Student: The target is an HPt domain-containing protein from Planctomycetota, and its site is a mostly helical surface mixing hydrophobic and charged residues.

Target: MNAKSDMSKLSSEQRQRFASAIERVGDDEDILIVLAEMASEDAPVLMKKLEGEISNGFFDAAAQTAHALKGLLSTFETGEPVEGLQSLIDSARQGDEKETTQLFNSLKPELLNLVDLVSQLP

Starting nanobody: DVQLVESGGGLVQAGGSLRLSCAASGFTFEVYFAYWGRQAPGKGREWVSGISYLGGTTAYASSVKGRFTISRDNAKNTLYLQMNNLKPEDTALYYCARITWSDEGGEIEAEIHWGQGTQVTVSS

Predicted starting complex, target first:
Amino acid sequence: MNAKSDMSKLSSEQRQRFASAIERVGDDEDILIVLAEMASEDAPVLMKKLEGEISNGFFDAAAQTAHALKGLLSTFETGEPVEGLQSLIDSARQGDEKETTQLFNSLKPELLNLVDLVSQLP
Amino acid sequence: DVQLVESGGGLVQAGGSLRLSCAASGFTFEVYFAYWGRQAPGKGREWVSGISYLGGTTAYASSVKGRFTISRDNAKNTLYLQMNNLKPEDTALYYCARITWSDEGGEIEAEIHWGQGTQVTVSS
């Protein structure tokens, strides 16, 4: 008997928080959990890369990294803070150092919180 | 319009190997995650293996770990599944899926795109 390993791995709170993400993957919670495992490996790396690119003034690269981070996280969340990454992308493509830095600093805590929530899904 | 086309299925004896391919055709969009699933006759869909395009992180269902290897070739826009030491219980329709991002129409969309599948039959 393997009933415990087949029982729901998501809490009621997690299921509610990520209900739309679960729906997007065809109501398959096991798929979302696997995607979350892969995203929790990738997202911190992209976050650090993005921060370094902004700090060093590499705004074309920062736009590309923010775009990748937005795509990665959009599986789990299509609203804030993921939606706010579009403003960051646009600002970086314009080479606006002050605006890009300010947007990143405001988004970073919310992005880290989202990544933490995603990492807790297994 | 994007289509995912699987190929490489067929009939193989137990212990044999097959390599599945999943090629995208049509308009190209950004891919962040991809995976293989399968559906055996009379059963529900089962996740098999996934890959992160950005980090190259791979994952496998316990039933296939050590026997199957997922990989990708970004230049060919193709996902692969190398299946070794095949067993009769691996018999299924194998399909690929990609999770993509699009901002067409000014809205951010994360979408799953699915292939039609390729049949793998493993005889004892």

How should I read the trials?

Tutor: Every structure and binding effect here is predicted by computation, not measured in a laboratory. Each trial makes swaps in the incumbent, the best binder so far. Numbering is sequential along each chain, not an antibody scheme.

Student: Does Trp101→Asp in CDR3 improve binding?

Tutor: No, it's predicted to be roughly neutral, so Trp101 stays. Its ring lies against the target's His67, Lys70 and Gly71, whereas aspartate only grazes Lys70, Gly71 and Ser74. That aromatic packing seems dispensable here.

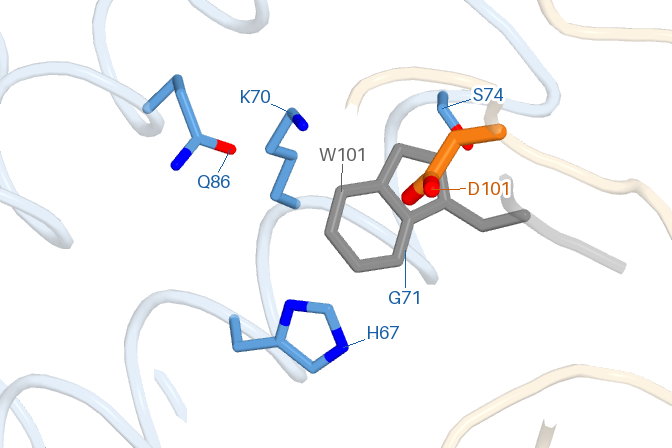
Trp101→Asp near target His67, Lys70 and Gly71, with the old side chain gray, the new one orange and target residues blue. The close-ups each come from a single predicted structure, whose polar contacts are dashed; the text follows the consensus of the predictions, so the two can differ.

Student: Does Tyr32→Ile in CDR1 reduce affinity?

Tutor: No, predicted affinity rises sharply, making this the incumbent. Tyrosine rests on the target's Ala68 and Gly71, isoleucine on Gly71 and Leu72. Binder Phe33 also gains target Thr75, and binder Asp103 reaches target Lys70. A compact hydrophobic group may let the loops settle closer to this helix.

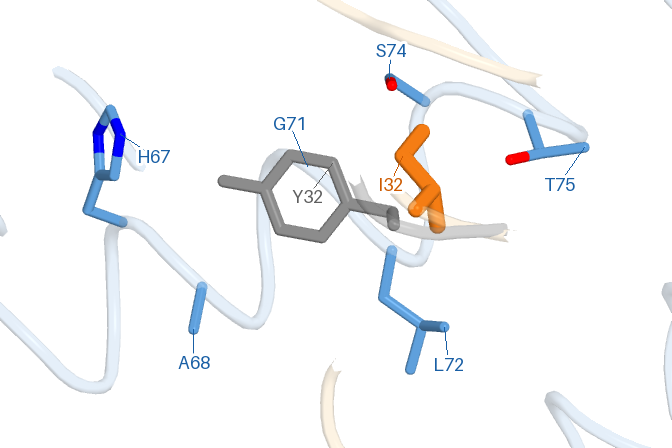
Tyr32→Ile beside target Ala68, Gly71 and Leu72.

Student: Is the CDR2 variant Leu54→Val a poorer binder than the incumbent?

Tutor: No, it's modelled as a better one, and it's kept. Packing shifts from the target's Ala68 and Leu72 to Leu46 and Leu72. The shorter side chain probably fits this hydrophobic patch more comfortably.

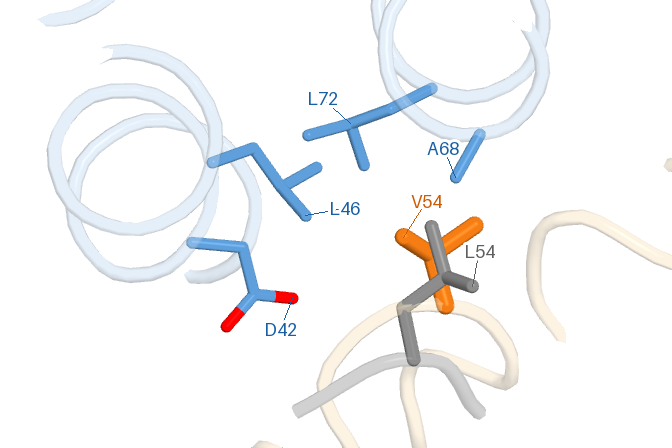
Leu54→Val among target Leu46, Ala68 and Leu72.

Student: Hypothetically, would Phe33→Ser/Gly50→Ile make binding worse or better?

Tutor: Far worse, by prediction, so neither swap stays. In the incumbent, CDR1's Phe33 meets the target's Leu35, Met38, Leu72 and Thr75, while CDR2's Gly50 brushes target Met38. The variant can't be placed reliably, so its contacts are unknown. Losing the ring, crowding position 50, or both could be responsible.

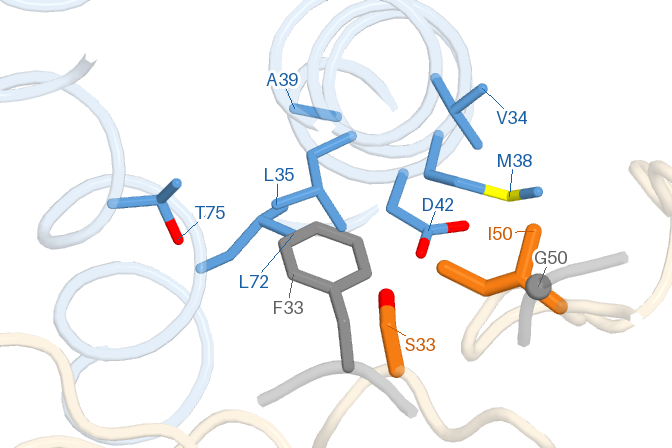
Phe33→Ser/Gly50→Ile with target Leu35, Met38, Leu72 and Thr75.

Student: Val54→Ala: good idea or bad idea for binding?

Tutor: Neither, really. Computed binding holds steady, and Val54 remains. Alanine keeps the target's Leu72 but loses Leu46, while binder Gly55 gains a backbone hydrogen bond to target Asp42, perhaps compensating.

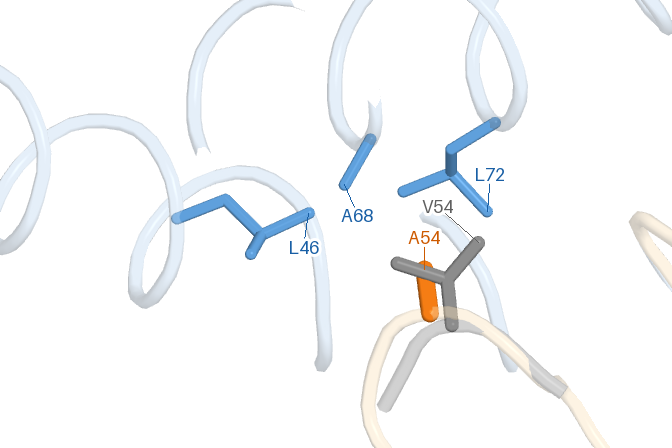
Val54→Ala near target Leu46, Ala68 and Leu72.

Student: Does Phe33→Ile/Thr57→Lys improve binding?

Tutor: No, predicted binding is much worse, and the pair is dropped. Isoleucine retains the target's Leu35, Met38 and Leu72 but misses Thr75. In CDR2, lysine gives up threonine's contact with target Met38 and hydrogen bond to Asp42, lying against Glu37 and Glu41 with a backbone hydrogen bond to the latter. Binder Ser52 also loses its bond to Asp42, and binder Ala59 leaves Met38. Either swap could be at fault.

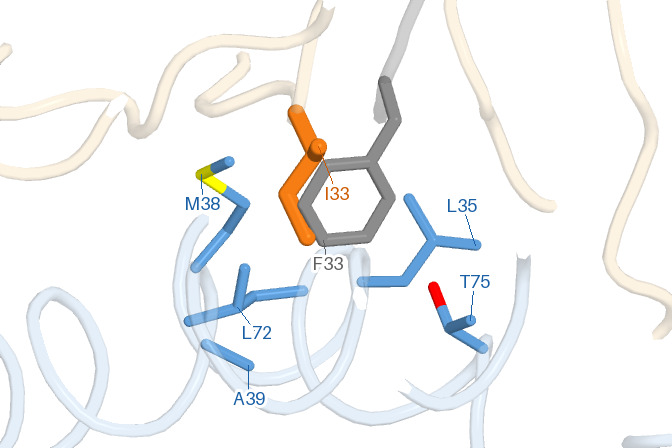
Phe33→Ile facing target Leu35, Met38, Leu72 and Thr75.

Student: Does Val54→Trp reduce affinity?

Tutor: Yes, modelled affinity decreases, so valine stays. Tryptophan keeps the target's Leu46 but trades Leu72 for Ala68, and binder Glu30 stops packing against target His67. With valine beating leucine and matching alanine, this spot appears to prefer small side chains.

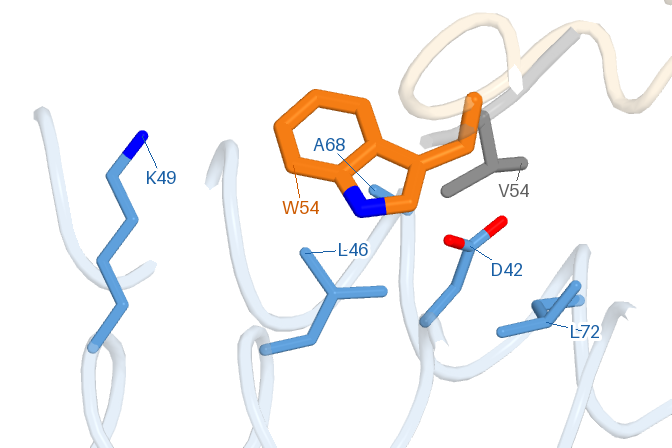
Val54→Trp beside target Leu46, Ala68 and Leu72.

Student: Is the CDR3 variant Ala110→Val/Ile112→Leu a poorer binder than the incumbent?

Tutor: No, it's predicted to bind better and becomes the incumbent. Valine presses against the target's Arg24 and Ser74, which alanine only skims, while leucine keeps isoleucine's contact with Val25. Binder Ile108 exchanges target Val82 for Ser74, and binder Glu30 and Trp114 lose packing against target His67 and Gly26, respectively. Filling space at 110 plausibly helps, but neither swap is tested alone.

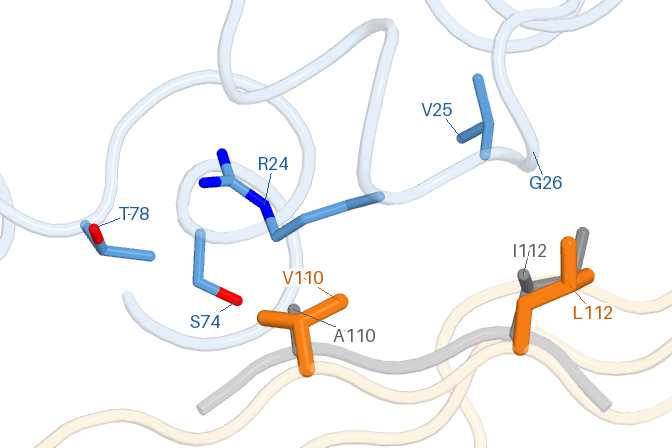
Ala110→Val/Ile112→Leu with target Arg24, Val25 and Ser74.

Student: Hypothetically, would Ala59→Lys/Asp103→Ser make binding worse or better?

Tutor: Neither, in the predictions, so the incumbent stands. In CDR2, lysine keeps alanine's contact with target Met38 and adds salt bridges to Glu37 and Glu41. In CDR3, serine replaces aspartate's salt bridge to target Lys70 with a hydrogen bond. Gain and loss may cancel, or both may matter little.

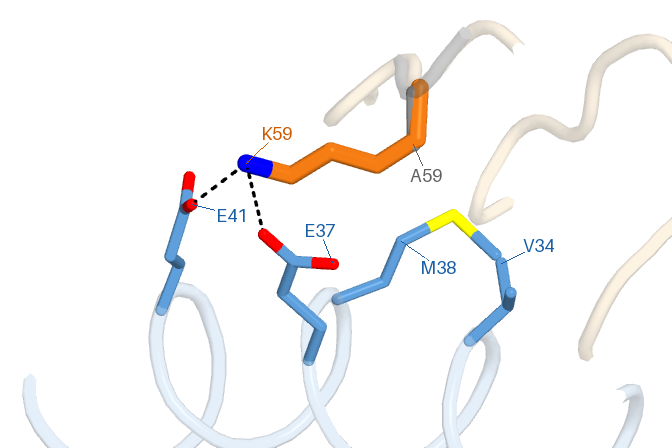
Ala59→Lys near target Glu37, Met38 and Glu41.

Student: Gly56→Tyr in CDR2: good idea or bad?

Tutor: Neither; expected binding holds steady, and glycine stays. Both residues merely graze the target's Asp42, so the ring finds no new surface to cover.

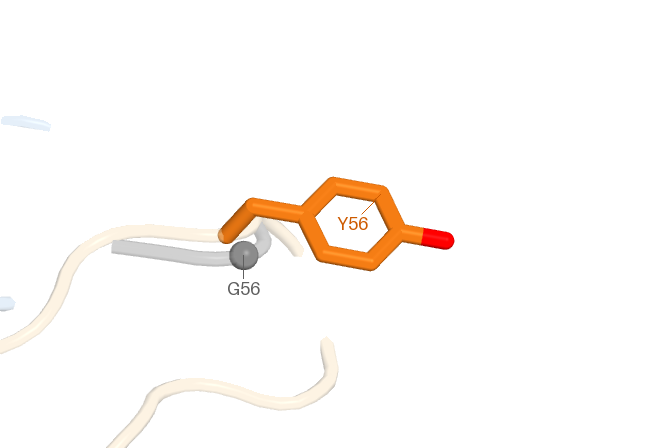
Gly56→Tyr, with no target residue close enough to draw.

Student: Does Gly56→Asp improve binding?

Tutor: No, it's computed to be about neutral and isn't kept. Glycine's faint touch on target Asp42 gives way to no consistent contact, and binder Val54 loses target Ala68. Position 56 seems peripheral.

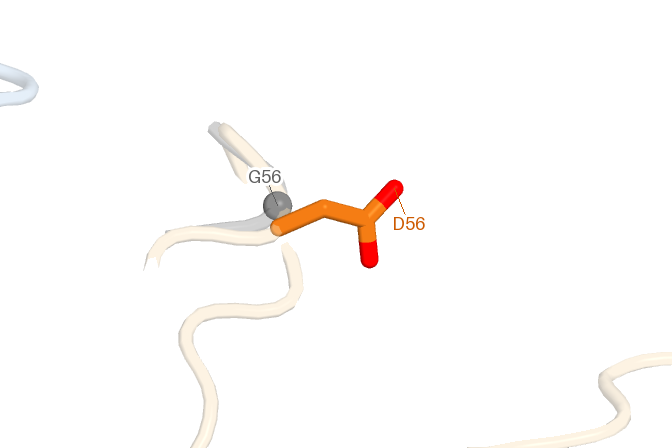
Gly56→Asp, with no target residue within drawing range.

Student: Does Thr57→Arg reduce affinity?

Tutor: No, predicted affinity seems steady, and Thr57 remains. Both residues contact the target's Met38 and Glu41, and arginine replaces the hydrogen bond to Asp42 with salt bridges to Glu41 and Asp42. However, binder Ile32 loses target Gly71 and Leu72, while binder Phe33 trades Leu72 for target Ile31 and Val34. Disturbed packing may offset the charge pairing.

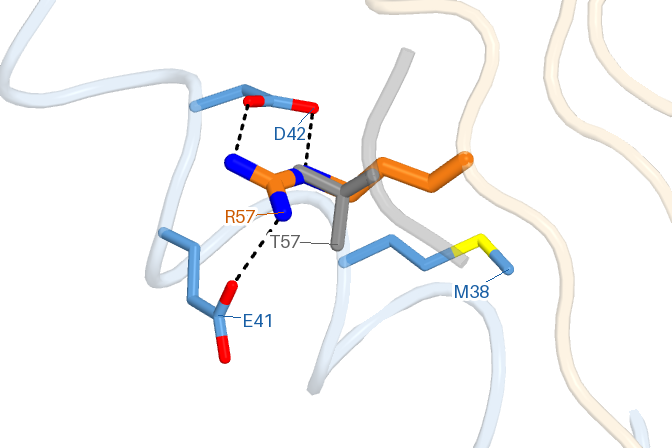
Thr57→Arg beside target Met38, Glu41 and Asp42.

Student: Is the Tyr35→Lys/Ala59→Val variant a poorer binder than the incumbent?

Tutor: Yes, far poorer as modelled, so it's discarded. Position 35 in CDR1 still meets target Ile31, and 59 still meets target Met38. But binder Ile32 and Phe33 both lose target Leu72, and Phe33 loses target Thr75, although binder Glu30 and Ser52 gain packing against target His67 and Met38, respectively. A charge beside hydrophobic Ile31, or branching at 59, might unseat CDR1; this trial can't separate them.

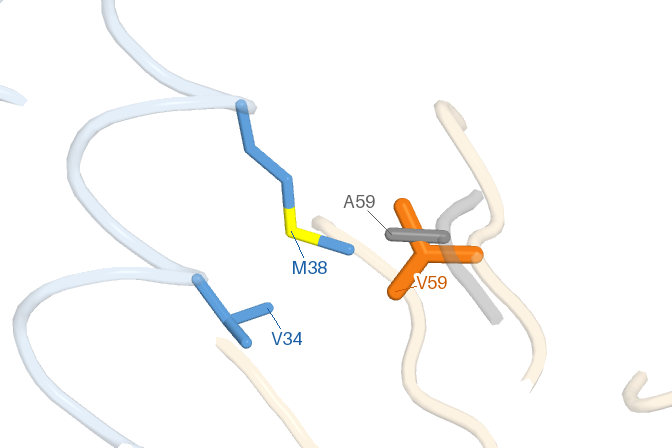
Ala59→Val near target Val34 and Met38.

Student: Hypothetically, would Ile51→Tyr in CDR2 make binding worse or better?

Tutor: Neither, by prediction, so Ile51 stays. Each side chain hardly reaches the target's Met38, and binder Ser52 gains contact with that methionine without evident benefit.

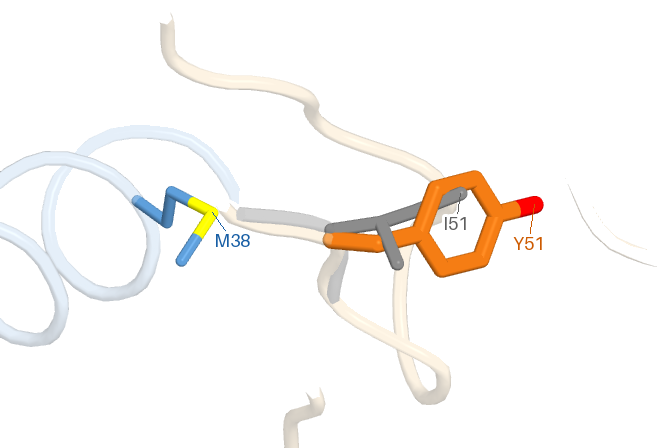
Ile51→Tyr with target Met38.

Student: Gly55→Asn in CDR2: good idea or bad?

Tutor: Neither, really; computed binding is level, and glycine remains. Asparagine leans on the target's Asp42 in place of glycine's backbone hydrogen bond. Binder Glu30 gains packing against target His67 while binder Val54 loses target Ala68, apparently an even exchange.

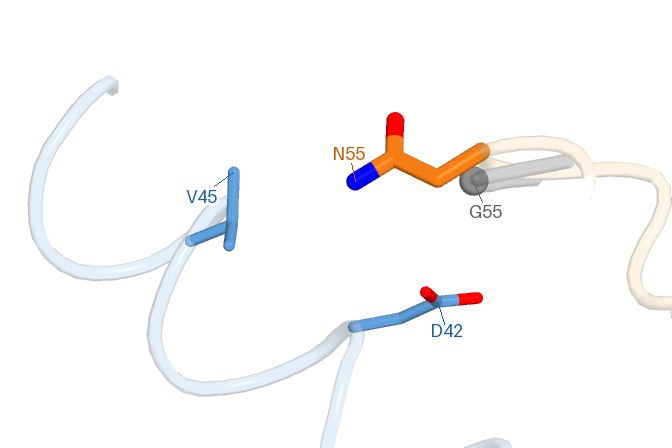
Gly55→Asn near target Asp42 and Val45.

Student: Does Gly55→Ser improve binding?

Tutor: No, it makes predicted binding worse, so the incumbent holds. Serine still hydrogen-bonds to the target's Asp42. Binder Val54 loses target Ala68, but that also happens with asparagine, so the contacts don't explain the drop.

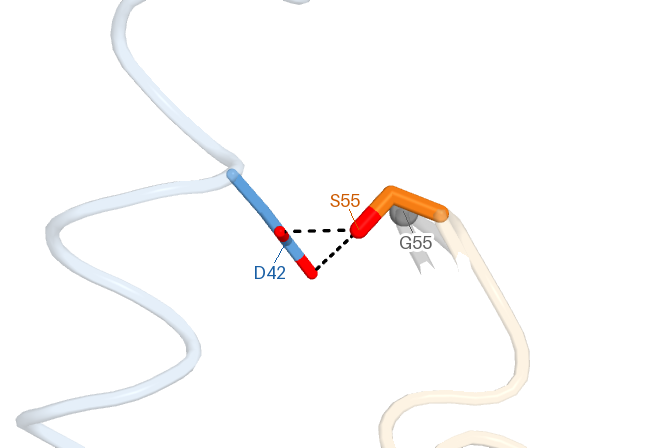
Gly55→Ser beside target Asp42.

Student: Which design is best overall?

Tutor: The one carrying Tyr32→Ile/Leu54→Val/Ala110→Val/Ile112→Leu. It's predicted to bind far better than the start, with a confidently modelled interface.

Final nanobody: DVQLVESGGGLVQAGGSLRLSCAASGFTFEVIFAYWGRQAPGKGREWVSGISYVGGTTAYASSVKGRFTISRDNAKNTLYLQMNNLKPEDTALYYCARITWSDEGGEIEVELHWGQGTQVTVSS

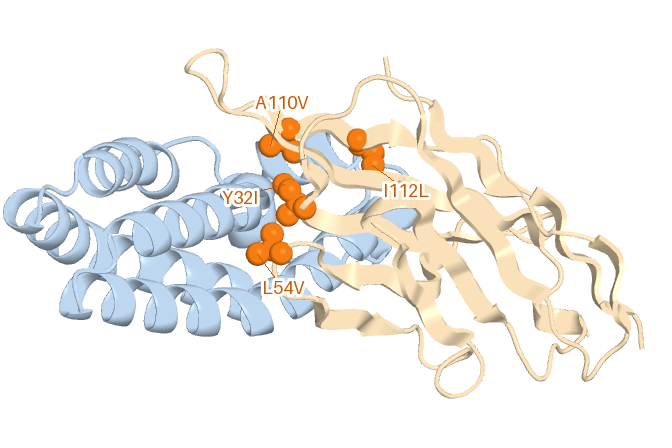
The final complex, with the target pale blue, the binder pale orange and side chains that differ from the start as orange spheres.

Student: What does this target want from a binder?

Tutor: The predictions favor a closely fitted hydrophobic center: compact Ile32 against target Gly71 and Leu72, aromatic Phe33 across target Leu35, Met38, Leu72 and Thr75, and valine or alanine at 54. Binder Tyr35 and framework Trp47 cover target Ile31, while the aliphatic pair Val110 and Leu112 suits target Arg24, Val25 and Ser74.

Around that center, binder Ser52, Thr57 and the Gly55 backbone hydrogen-bond to target Asp42, and binder Asp103 pairs with target Lys70. Variants with extra salt bridges, or swaps at 51 and 56, bring no predicted gain. The predictions disfavor bulk at 54 and serine at 55, and suggest keeping Phe33 and Tyr35, though the evidence for those two comes only from paired swaps.